# A nanobody against a Lokiarchaeota arrestin-like protein

The target was an arrestin-like N-terminal domain-containing protein from a Candidatus Lokiarchaeota archaeon.

Target sequence: MPNIYIKYTISNQKIIYNPGDIISGTFSLENRENQDQKLKKVEIKYVEFYYALQRIIFKHVWNPIMNTLKHRVVDKKRIIKAGETLEYAFKFKLPSTWKVKNSRKIKDWKLILCFFEKTGLVSSTGIDGNGVYEVPAVKKS

Starting nanobody, numbered sequentially along the chain: DVQLVESGGGLVQPGGSLRLSCAASESIFMFFHMAWYRQGPGEQRELVAVILNDGTTEYADSVKGRFTISRDNAKNMVYLLMSNLRPEDTAVYYCNRVDSTPWGQGTQVTVSS

Structure prediction before any mutation:
Amino acid sequence: MPNIYIKYTISNQKIIYNPGDIISGTFSLENRENQDQKLKKVEIKYVEFYYALQRIIFKHVWNPIMNTLKHRVVDKKRIIKAGETLEYAFKFKLPSTWKVKNSRKIKDWKLILCFFEKTGLVSSTGIDGNGVYEVPAVKKS
Amino acid sequence: DVQLVESGGGLVQPGGSLRLSCAASESIFMFFHMAWYRQGPGEQRELVAVILNDGTTEYADSVKGRFTISRDNAKNMVYLLMSNLRPEDTAVYYCNRVDSTPWGQGTQVTVSS
């Protein structure tokens, strides 16, 4: 597994976002390995996440569900040198509508902007998982 | 899209052992409950074992005591150690997030003398 660290900054971060709003900012990929690595892909994914109450074998569990709603490839086929940090500016338009999921069998519904890098067979939100931004999205039904 | 690649299947004699592997294409793997399923000839796909994101495991009665599910979140891997194999364990084995699609190609396990 490659040691790529991801950080992000949201420009003019809003207290709450509405459908159709634009989220902008920067994110960075830092190669902390002592060797160069090939970035096959760098992408941003906008996902919904929630727990669904489901029966598995003989008990009920809260099953995490993640659905990708929109994504954008921001770079591909790039060499990231040992110790190098790459920085990307972004603007991401939120969907013009969204359906909030709220029922007794669903909890913790949220929208997340994920920053992914792919150096090998596995896409990652960074070695420590920090490439995720929970969007404070309006949740009126 | 998360892709799952199963491997480690093969032909084995009754009483033998196999270790199946499942590689996930995204590192968000650690957030999900993962499972092994199997589909025998002419049968519906059935749940064999589940490992929750907290490491808790559950097994179908038909494999309890013989199969062990495990996960390595750092490597984005799920494993199924199958011991004391029987002819009725013959199936294509699939790995997936619990209650999720799509399915990979699976890995064939054949138990015969």

All structures were computer models, and the effects on binding were predicted from them rather than measured.

## Around target Pro64 and Met66

The first mutant, Phe32Met with Leu52Asp, appeared to impair predicted binding severely. In the starting binder, Phe32 of CDR1 lay against target Pro64 and Met66, while Leu52 of CDR2 grazed target Val61. The mutant could not be placed reliably on the target. A charge beside valine may have been costly, but this pair alone could not separate the two mutations.

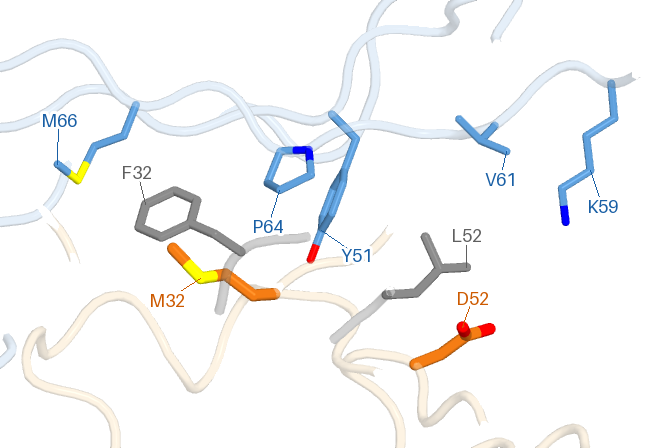
Phe32Met and Leu52Asp near target Val61, Pro64 and Met66, with old side chains gray, new ones orange and target residues blue. Throughout, dashed lines are the polar contacts of just the one model drawn; a bond that most other predictions lack is treated as absent in the text.

Predicted affinity after Arg97Glu stood far below that of the current lead, still the starting design. Arg97 of CDR3 had only brushed target Met66, yet reversing its charge left no dependable model of the complex. So slight a contact did not explain the loss; the arginine may have supported the binder's own loops.

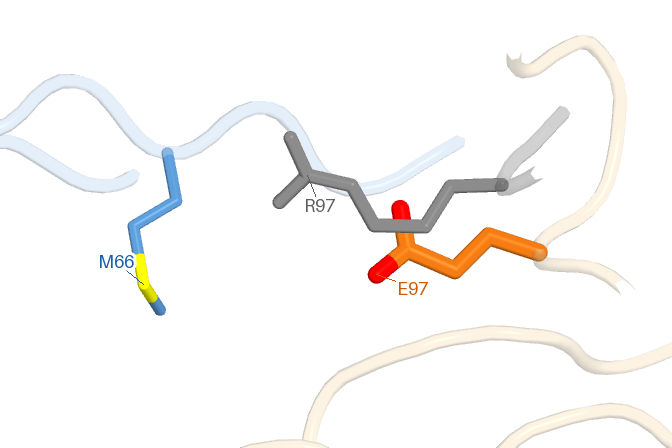
Arg97Glu beside target Met66.

Were the binder to take on Ser27Tyr and Arg97Phe, the expected result would be a large loss of binding. Ser27 of CDR1 had formed a main-chain hydrogen bond with target Ser123 and rested against target Ser124. No convincing complex emerged. Both mutants lacking Arg97 had now fared badly, although the bulky tyrosine could have contributed here.

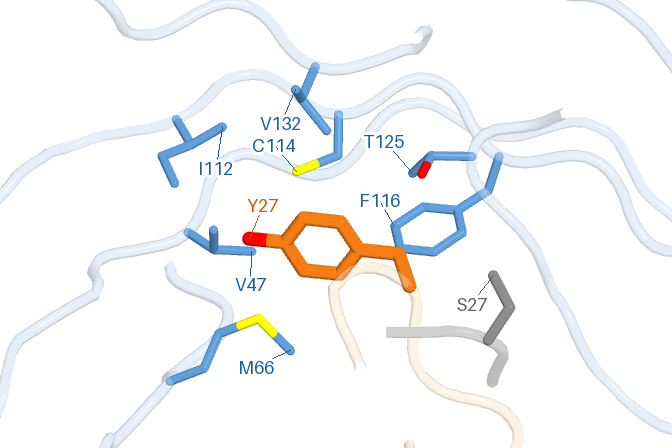
Ser27Tyr near target Met66, Phe116 and Thr125.

## The CDR2 edge and the CDR1 side chains

Thr56Lys appeared to have no effect on predicted binding and was not kept. Threonine and lysine alike made only glancing contact with target Lys59, suggesting that this CDR2 position was too peripheral for like charges to matter. A new contact between binder Asn76 and target Val122 brought no evident benefit.

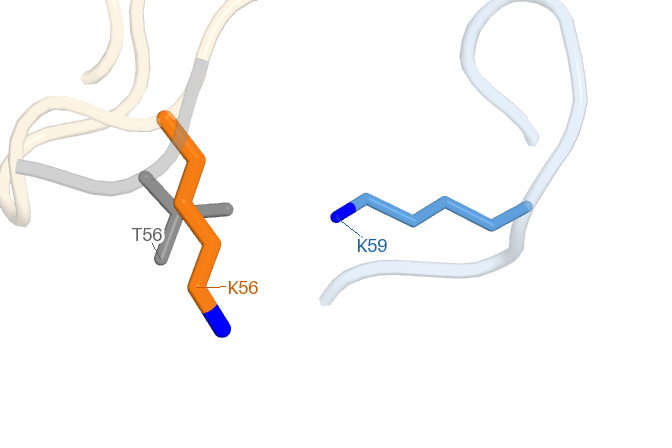
Thr56Lys beside target Lys59.

Computed affinity after Ile28Val with Phe32Asp fell far below that of the current lead. Binder Ile28 had nestled against target Met66 and Phe116, adjoining the patch covered by Phe32. The mutant's placement was uncertain. Shortening one hydrophobic side chain and charging the other probably suited this nonpolar surface poorly, though their shares were unknown.

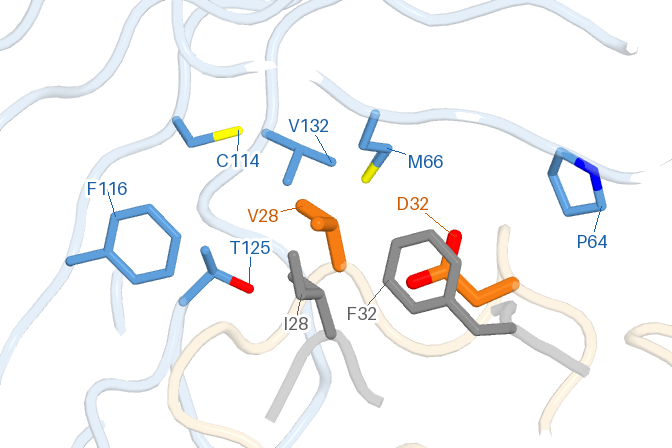
Ile28Val and Phe32Asp near target Pro64, Met66 and Phe116.

Adopting Ile28Leu and Asp99Gly would, by prediction, leave binding about the same. Leu28 retained target Met66 and Phe116 and also reached Thr125. In CDR3, Gly99 gave up the aspartate's hydrogen bond to target Gln54 and merely skimmed Gln54 and Asn63. Either both changes were minor or they cancelled, and neither was kept.

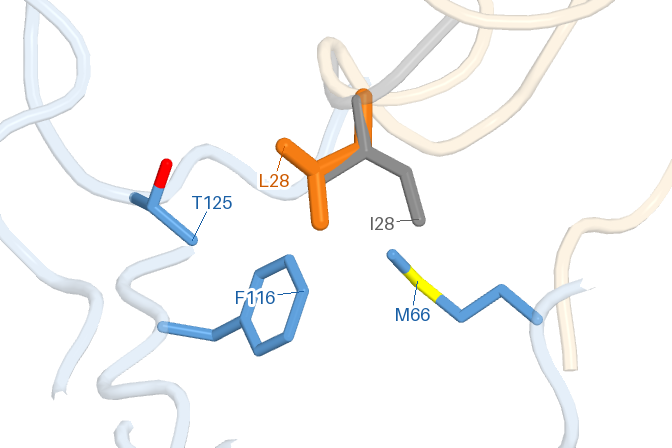
Ile28Leu among target Met66, Phe116 and Thr125.

Phe32Met alone appeared to make no difference to modelled binding, and the lead was unchanged. Methionine covered target Pro64 and Met66 as phenylalanine had, so a large nonpolar side chain seemed sufficient without a ring. This pointed to Leu52Asp, alone or in combination, as the cause of the first mutant's loss.

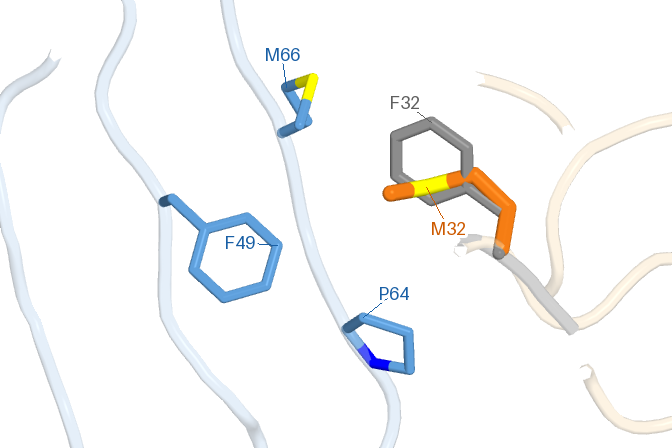
Phe32Met near target Phe49, Pro64 and Met66.

## The target's Ile56 to Val61 stretch and binder position 31

Predicted affinity after Leu52Phe with Glu58Gln stood below that of the current lead. Binder Phe52 spread across target Ile56, Lys59 and Val61. Gln58, also in CDR2, touched target Ile57, Phe58 and Lys59 but lacked the glutamate's salt bridge to Lys59. The lost charge pair or a poorly fitting ring could have outweighed the broader contact.

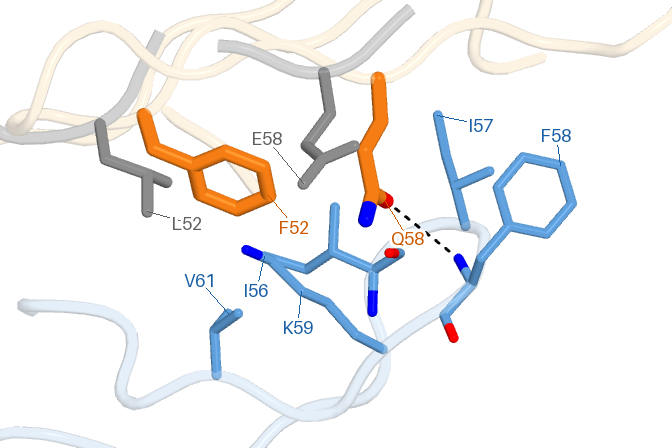
Leu52Phe and Glu58Gln along target Ile56, Phe58, Lys59 and Val61.

Were the binder to acquire Phe31Tyr and Glu58Lys, a severe loss of binding would be expected. Phe31 of CDR1 had only grazed target Pro64, whereas Glu58 had paired with target Lys59. The mutant yielded no trustworthy arrangement. Repulsion between the two lysines was a plausible cause, but it was not tested separately.

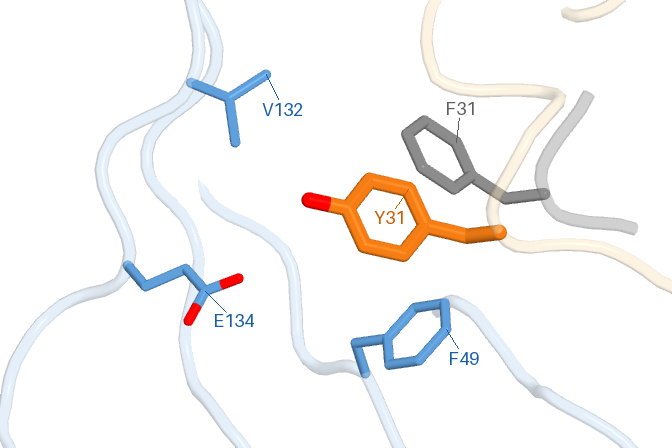
Phe31Tyr near target Phe49, Val132 and Glu134.

Phe31Leu appeared to improve predicted binding, and this mutant became the current lead. Leucine kept the faint contact with target Pro64 and added an equally faint one with Met66. These hardly explained the gain, though the smaller side chain may have let CDR1 settle more comfortably.

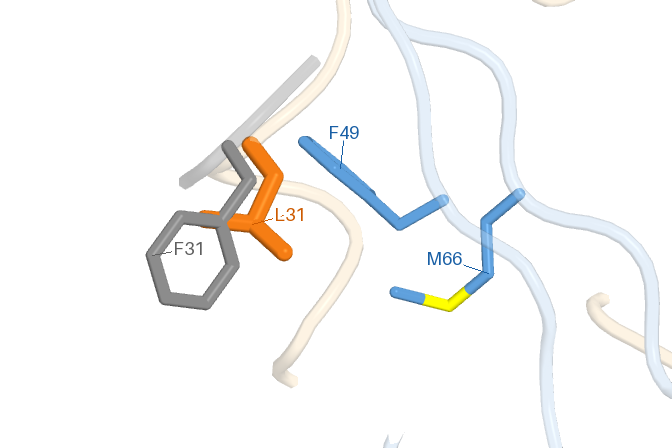
Phe31Leu near target Phe49 and Met66.

## CDR1 and the target's Ser123 loop

Modelled affinity after Glu26Met stood below that of the current lead, which was retained. Binder Glu26 had formed a salt bridge with target Lys45 and leaned on Phe116; methionine only brushed target Val122. The main-chain hydrogen bonds from binder Ser25 and Ser27 to target Ser123 also vanished, suggesting that the glutamate helped position this segment.

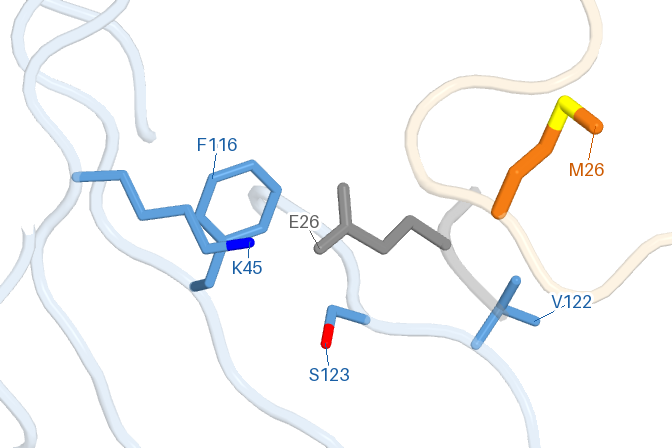
Glu26Met near target Lys45, Phe116, Val122 and Ser123.

Taking on Ser27Leu and Asp99Leu would be expected to weaken binding, and the pair was set aside. Leu27 left target Ser123 for Met66 and Cys114, while Leu99 lay against target Gln54 and Ile56 without the former hydrogen bond. The binder shifted, bringing its Ile28 onto target Val132 and its Leu31 onto target Phe49. The added nonpolar contacts apparently did not repay the disturbed polar ones.

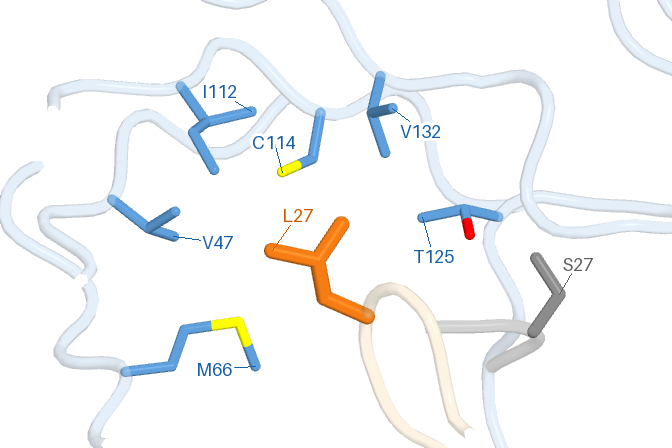
Ser27Leu near target Met66 and Cys114, with the old binder laid onto the new pose.

Ser27Val with Leu31Tyr appeared to leave predicted binding unchanged and was not carried forward. Val27 traded its bond to target Ser123 for contact with Met66. Tyr31 reached target Phe49 and Ile112 and hydrogen-bonded to Glu134. Binder Glu26 gained links to target Lys41 and Ser123 but left Phe116, and binder Asp99 lost its bond to target Gln54. Gains and losses seemed to balance.

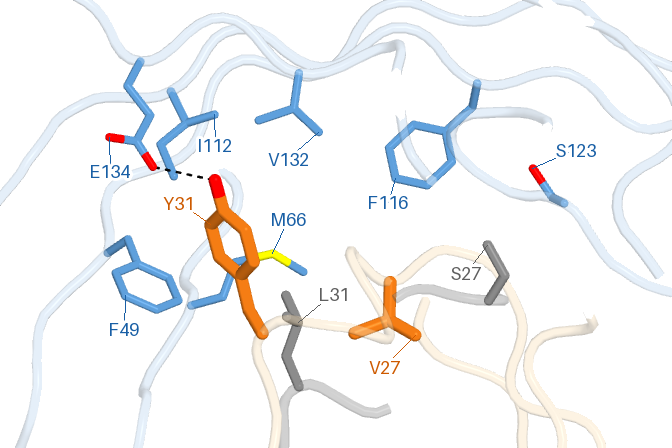
Ser27Val and Leu31Tyr near target Phe49, Met66, Ser123 and Glu134.

Predicted affinity after Ile28Phe with Asp99Asn stood above that of the current lead, which this mutant replaced. In the Leu31 design, Ile28 had rested only on target Met66; the larger ring also reached Phe116 and Thr125. Asn99 preserved the hydrogen bond to target Gln54 without a charge. Binder Ser27 now met target Phe116, while binder Glu26 lost both that contact and its salt bridge to target Lys45. Fuller hydrophobic coverage was a plausible benefit, but neither mutation was isolated.

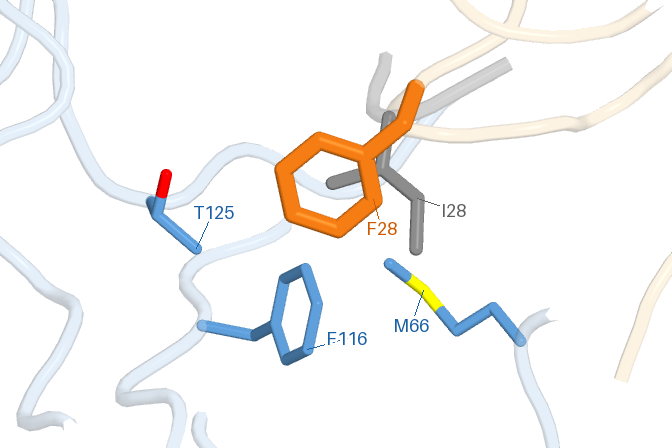
Ile28Phe among target Met66, Phe116 and Thr125.

## The flanks and CDR3

Were the binder to take on Glu26Met and Glu58Leu, the predicted result would be an improvement in binding, and both were carried forward. By then neither glutamate formed a salt bridge. Met26 grazed target Val122 just as Glu26 did, which may explain why a previously harmful mutation was now tolerated. Leu58 kept contact with target Lys59, presumably along its hydrocarbon stem, but left Ile57. Binder Leu52 closed onto target Val61, and binder Asp1 paired with target Lys118, albeit near the like-charged Glu43. Neither mutation could be credited alone.

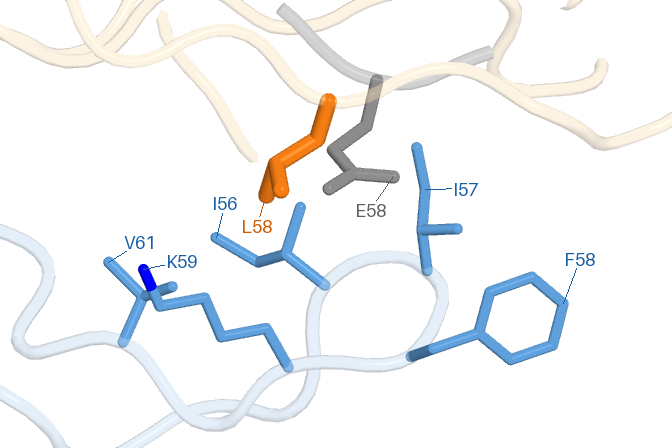
Glu58Leu near target Ile57, Phe58, Lys59 and Val61.

Val98Arg appeared to impair predicted binding drastically and was not kept. Val98 of CDR3 had fitted against target Ile56 and Asn63, with a backbone hydrogen bond to Asn63. The mutant had no reliable bound model, probably because a long, charged side chain could not occupy so compact a site.

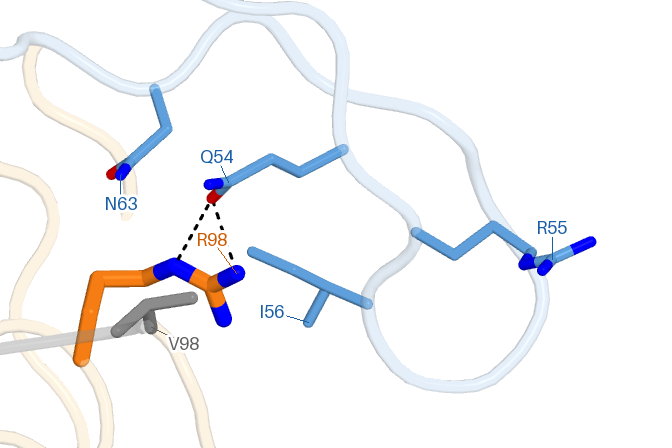
Val98Arg near target Gln54, Ile56 and Asn63.

## What the target asked of a binder

The best design combined Glu26Met, Ile28Phe, Phe31Leu, Glu58Leu and Asp99Asn. Its interface was modelled with confidence, and its predicted binding far exceeded that of the start.

Final sequence: DVQLVESGGGLVQPGGSLRLSCAASMSFFMLFHMAWYRQGPGEQRELVAVILNDGTTLYADSVKGRFTISRDNAKNMVYLLMSNLRPEDTAVYYCNRVNSTPWGQGTQVTVSS

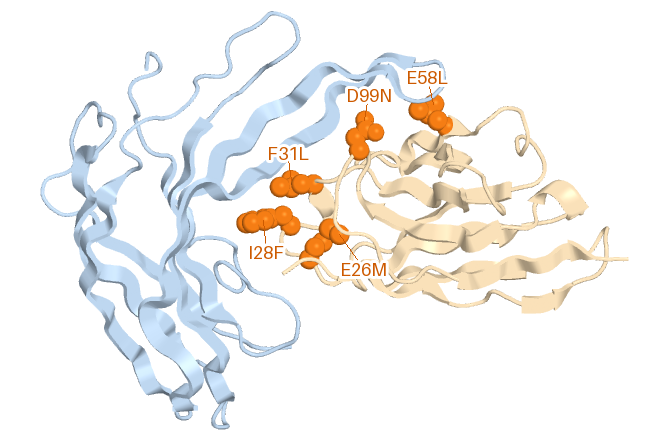
The final complex, with the target pale blue, the binder pale orange and side chains that differ from the start as orange spheres.

The predictions favored large hydrophobic side chains over target Pro64, Met66 and Phe116: phenylalanine at binder position 28, and phenylalanine or methionine at 32, with leucine alongside at 31. A second nonpolar patch, target Ile56, Ile57 and Val61, was covered by binder Leu47, Val50, Leu52 and the compact Val98.

Hydrogen bonds joined binder Ser27 and His33 to the target's backbone at Ser123 and Trp62, and binder Asn99 to target Gln54. Binder Asp1 paired with target Lys41 and Lys118. Glutamates at 26 and 58 seemed worth keeping while they formed salt bridges, and gave way to nonpolar residues once they did not.

The predictions argued against replacing Arg97 or putting arginine at 98. Less certainly, since these came in pairs, they disfavored aspartate at 32 or 52, lysine at 58 and bulky residues at 27. Extra contacts alone did not guarantee better predicted binding.